# Designing a helical minibinder against MraZ

The target is the transcriptional regulator MraZ from Rhodobacterales: MARRFRGSEEVKVDAKGRVSIPAKFRRVFEASDPDWQAGKRAQLVIVYGTRDWNWLQLFTIEAMEEIEEGIARMPRGSAARNLLENIYQGHADEAEIDGDGRLVLPQKLREKIGLTDSAFFISAGDSLKVWTPEAYAEEERALEARVPELEPGADPLSLLAPAAAKDEG

The starting binder has 78 residues: SRLEELEAELDALEEQADELDELIEDVLDEIDEAAENGEEDSETAREAKALKRRYKAALAEVIGQIDEVEEEIEEAEQ

Two binder helices cover the site. Helix 1 faces the target's strand residues Lys12, Arg18 and Arg102, along with Pro22, Ala23 and Arg26. Helix 2 runs from the target's Gly99–Asp100 loop to its helical Arg27. All structures and binding effects here are computed, and none is measured. Each variant is built on the best design so far, called the template, and compared with it.

## The Asp100 loop and the basic face opposite helix 1

The first variant puts tyrosine in place of both Lys52 and Leu59, and glutamine in place of Lys56, all on helix 2. It scores far below the template. Both lysines originally form salt bridges with the target's Asp100, while Leu59 rests against its Ala23. The variant has no reliable pose, but removing both positive partners of Asp100 is a plausible cause.

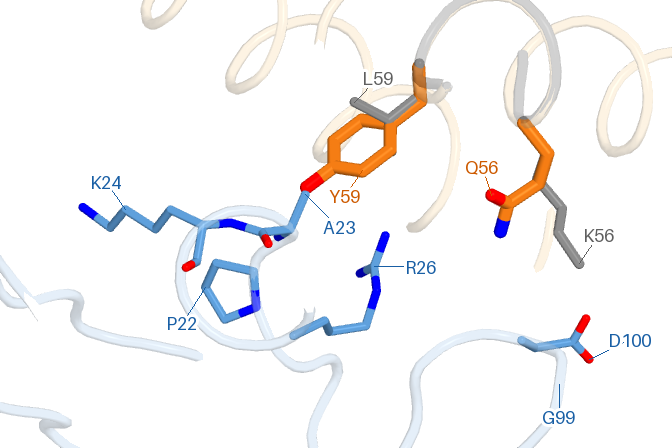
Tyr59 and Gln56 overlaid on the template's pose near target Ala23, Gly99 and Asp100, with old side chains gray, new ones orange and target residues blue. In every panel, a dashed line is a polar contact in that particular model; the text goes by what most predictions agree on, which may be fewer bonds.

Glutamate in place of both Asp21 and Asp32, on helix 1, is predicted to weaken binding sharply. In the template, Asp21 pairs with the target's Arg26 and hydrogen-bonds to its Ala23 backbone, while Asp32 bridges Arg18 and Arg102. No dependable pose emerges although charge is preserved, so length may matter at one or both positions.

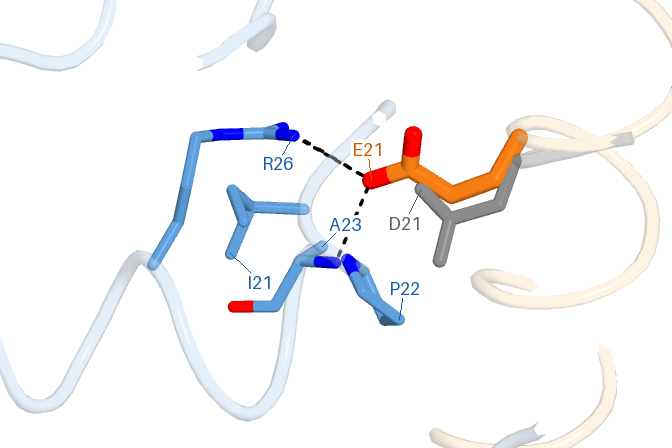
Glutamate in place of Asp21, near target Pro22, Ala23 and Arg26.

Valine in place of Glu25 on helix 1, with alanine in place of Gly64 on helix 2, scores above the template. Val25 gives up a salt bridge to the target's Lys12 and only grazes Ser20, and position 64 makes no lasting contact either way. The binder's Asp29 and Asp67 also lose bridges to Arg102 and Arg3, respectively. Contacts don't explain the gain, though alanine may steady the helix. Both swaps carry forward.

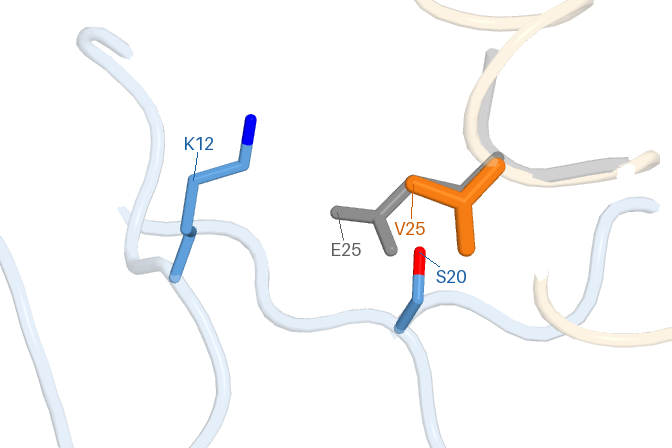
Valine in place of Glu25, near target Lys12 and Ser20.

With proline in place of both Asp21 and Asp32, the binder is much less likely to bind, by the model, and finds no convincing pose. Proline cannot reproduce either aspartate's salt bridges and probably distorts helix 1.

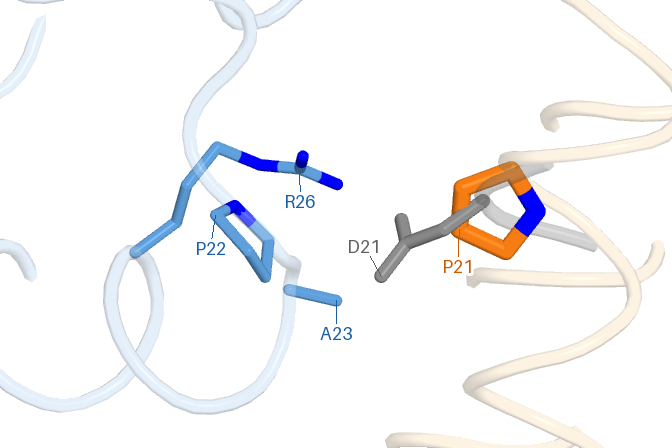
Pro21 overlaid on the template's pose, near target Pro22, Ala23 and Arg26.

Asparagine in place of Asp32, with lysine in place of Asp67 on helix 2, scores far lower too. Neutral Asn32 merely brushes the target's Arg18 and Arg102, and Lys67 trades a salt bridge with Arg27 for a glancing contact. Both swaps take negative charge away from arginines, so either could be responsible.

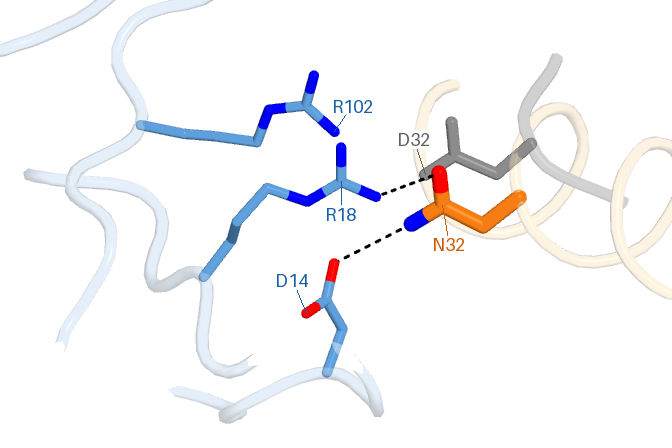
Asparagine in place of Asp32, near target Asp14, Arg18 and Arg102.

## The contacts around Asp100 and Arg102

Next come isoleucine in place of Leu28, asparagine in place of Asp29 and leucine in place of Lys52. Predicted binding weakens greatly. Leu28 lies against both Asp100 and Arg102 of the target, whereas Ile28 keeps only Asp100. Asn29 loses the salt bridge to Lys12, and Leu52 loses the one to Asp100.

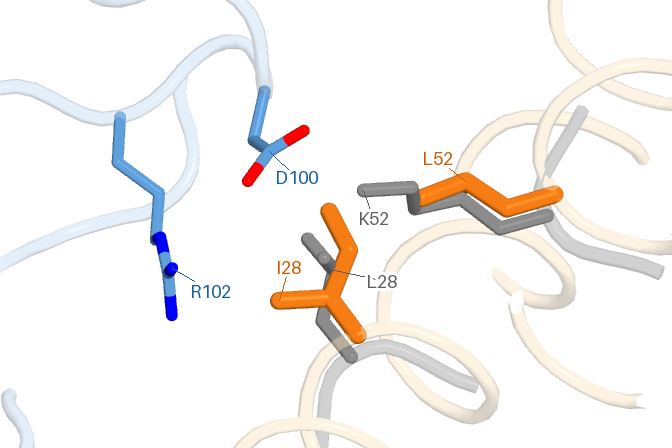
Ile28 and Leu52 near target Asp100 and Arg102.

Phenylalanine in place of Leu28, asparagine in place of Asp67 and glutamine in place of Glu70 together score far below the template. The pose is uncertain. The ring may crowd the space leucine fills, while the amides remove two acids that pair with the target's Arg27.

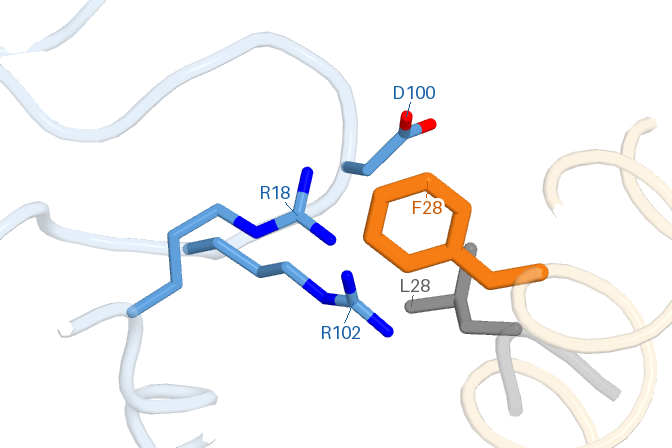
Phenylalanine in place of Leu28, near target Arg18, Asp100 and Arg102.

A variant with glutamine in place of Val25, tyrosine in place of Asp32 and tryptophan in place of Glu70 is much less likely to bind, by the model. Gln25 makes only light contacts. Tyr32 exchanges two salt bridges for a hydrogen bond to the target's Asp100, and Trp70 abandons Arg3 and Arg27, just skimming Arg6. The binder's Asp29 regains its bridge to Arg102, apparently too little compensation.

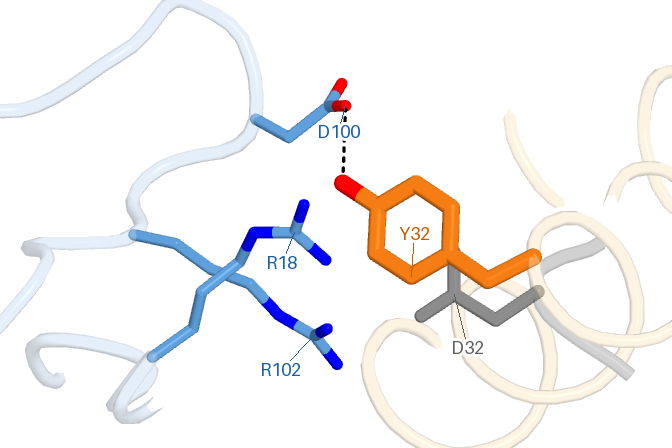
Tyrosine in place of Asp32, near target Arg18, Asp100 and Arg102.

## The Pro22 patch and the helix around Arg27

Tryptophan in place of Asp21, arginine in place of Lys52 and aspartate in place of Glu70 score about level with the template, which is retained. Trp21 loses the Arg26 salt bridge but spreads over the target's Glu9, Val11, Ser20, Ile21 and Pro22, hydrogen-bonding to the Ile21 backbone. Arg52 and Asp70 preserve their predecessors' salt bridges. Broader packing may offset the lost charge pair.

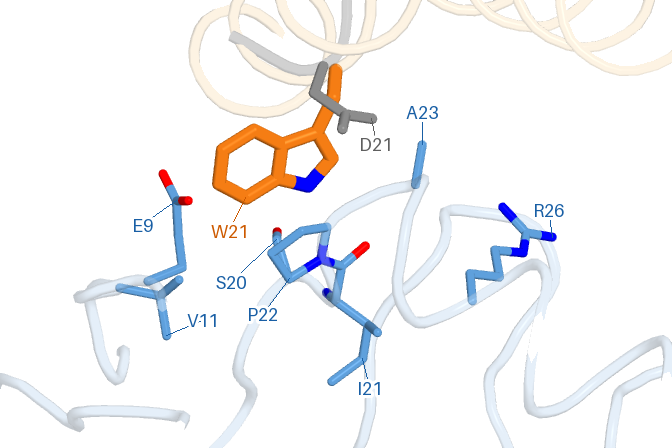
Tryptophan in place of Asp21, near target Glu9, Val11, Ser20, Ile21 and Pro22.

Glutamate in place of both Asp29 and Ala35, with threonine in place of Asp67, is predicted to strengthen binding. Glu29 keeps the bridge to the target's Lys12, and position 35 still has no steady partner. Thr67 hydrogen-bonds to Arg27 instead of forming a salt bridge, so charge seems optional there. The binder's Lys52 also gains packing against Asp100. No swap can be credited alone, and all three enter the template.

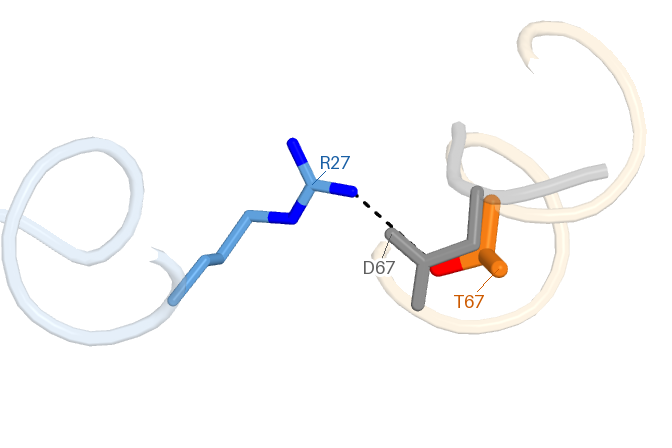
Threonine in place of Asp67, beside target Arg27.

On helix 2, histidine in place of Lys56 and tyrosine in place of both Thr67 and Glu70 score far below this template. His56 touches the target's Asp100 but loses lysine's salt bridge and its hydrogen bond to the Gly99 backbone. Both tyrosines give up polar bonds to Arg27, with Tyr70 settling against Ala2. A new bridge from the binder's Glu14 to Arg27 does not appear to make up for this.

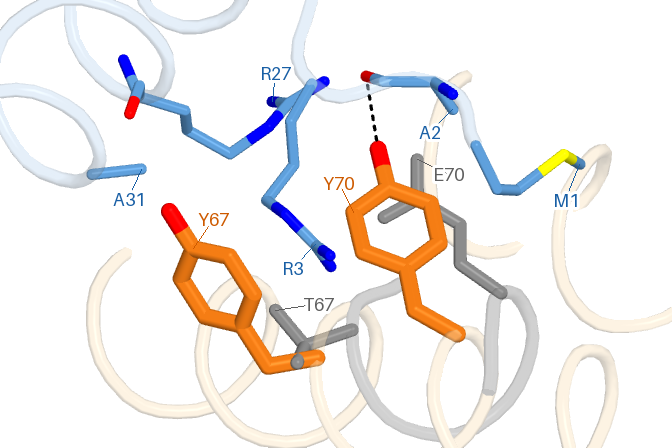
Tyr67 and Tyr70 near target Ala2, Arg3, Arg27 and Ala31.

The same helix next receives glutamate in place of Arg53, glutamine in place of Ala58 and valine in place of Ile63. This variant is more likely to bind, by the model. Val63 lies against the target's Arg27 as isoleucine does, and position 58 remains without steady contact. Glu53, unlike the arginine, sits near the target's like-charged Asp100, and the binder's Asp18 now approaches Glu9. These contacts offer no clear explanation. All three swaps are kept.

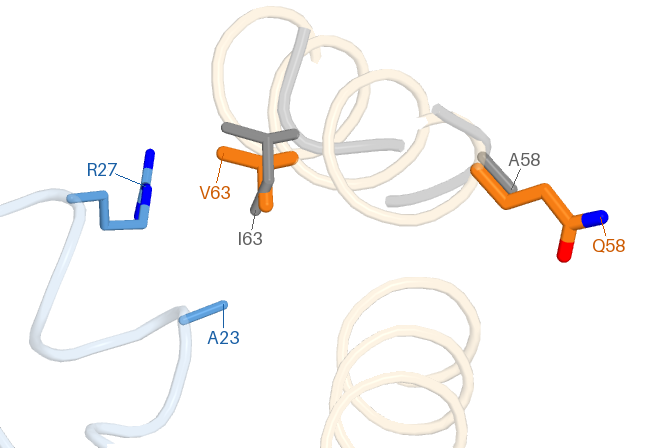
Val63 and Gln58, shown with target Ala23 and Arg27.

## The Lys12 strand and the Gly99 backbone

Histidine in place of Ile24, tyrosine in place of Glu29 and lysine in place of Asp32, all on helix 1, are predicted to weaken binding severely. His24 makes fuller contact with the target's Asp100, but Tyr29 only leans on Lys12, without a salt bridge. Lys32 loses both arginine partners and scarcely reaches Asp14. Added packing seems a poor substitute for those charge pairs.

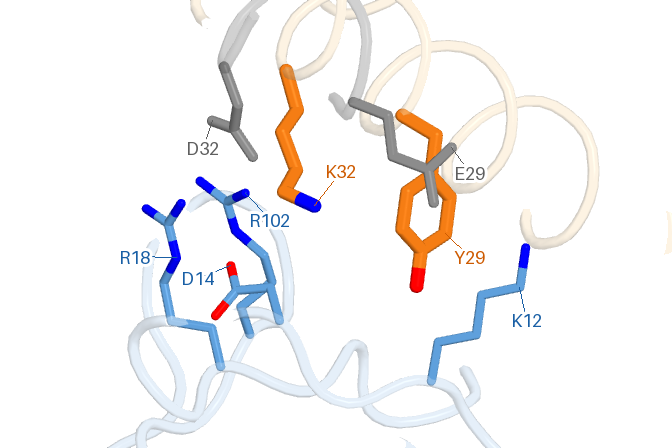
Lys32 and Tyr29 near target Lys12, Asp14, Arg18 and Arg102.

Aspartate in place of Glu29, arginine in place of Lys56 and serine in place of Thr67 score below the template, despite being conservative. Asp29 hardly reaches the target's Lys12 here, though it bridges it in earlier designs. Arg56 keeps the Gly99 hydrogen bond but loses the Asp100 salt bridge, and the binder's Lys52 packs less against Asp100. Ser67 still bonds to Arg27, so the lost bridges are the likelier cause.

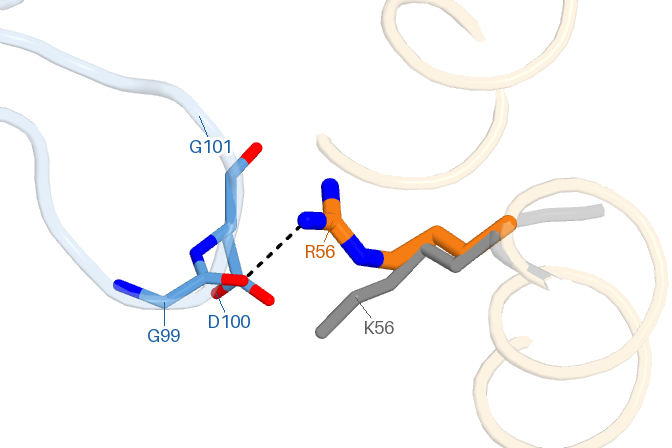
Arginine in place of Lys56, near target Gly99, Asp100 and Gly101.

Histidine in place of Leu28, arginine in place of Glu29 and methionine in place of Glu70 leave the binder far less likely to bind, by the model. With no trustworthy pose, the reasons are inferred: His28 replaces leucine's greasy contact with a polar ring, Arg29 would repel the target's Lys12, and Met70 cannot pair with Arg3 or Arg27.

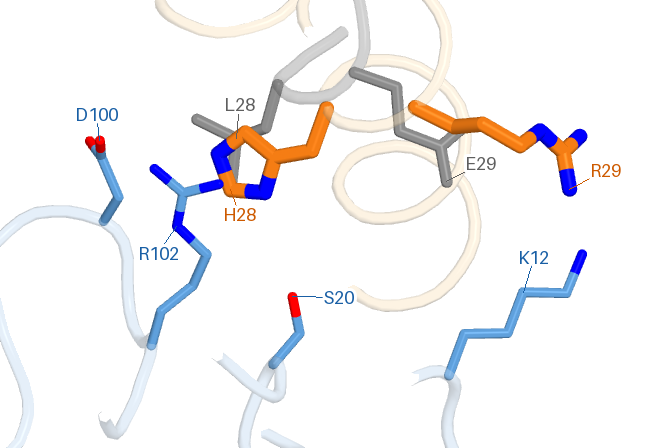
His28 and Arg29 near target Lys12, Ser20, Asp100 and Arg102.

## The whole interface

The best design is the template carrying Val25, Glu29, Glu35, Glu53, Gln58, Val63, Ala64 and Thr67. It scores far above the starting binder, and its predicted interface is confident.

Its sequence is: SRLEELEAELDALEEQADELDELIVDVLEEIDEAEENGEEDSETAREAKALKERYKAQLAEVVAQITEVEEEIEEAEQ

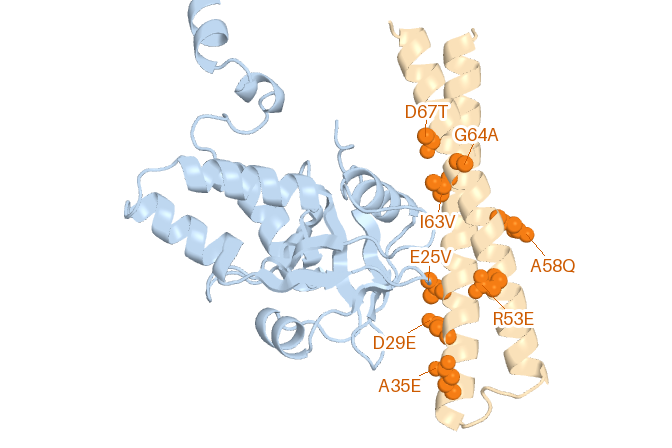
The final complex, with the target pale blue, the binder pale orange and side chains that differ from the start as orange spheres.

Since every variant combines swaps, these preferences are inferences. On helix 1, the predictions favor aspartate at 32 for the target's Arg18 and Arg102, glutamate at 29 for Lys12, and leucine at 28 against Asp100 and Arg102. Position 21 suits aspartate facing Arg26, although tryptophan appears tolerated.

On helix 2, they favor a positive side chain at 52 and lysine at 56 for the target's Gly99–Asp100 loop. Aliphatic residues at 59 and 63 cover Ala23 and Arg27, respectively. Around Arg27, the model also prefers a small hydrogen-bonding residue such as threonine at 67 and an acid at 70.

The predictions argue against replacing Asp32 or Leu28, even with close relatives, and against neutralizing positions 52, 56 or 70. They also disfavor prolines within helix 1 and positive charges facing the target's lysine and arginines.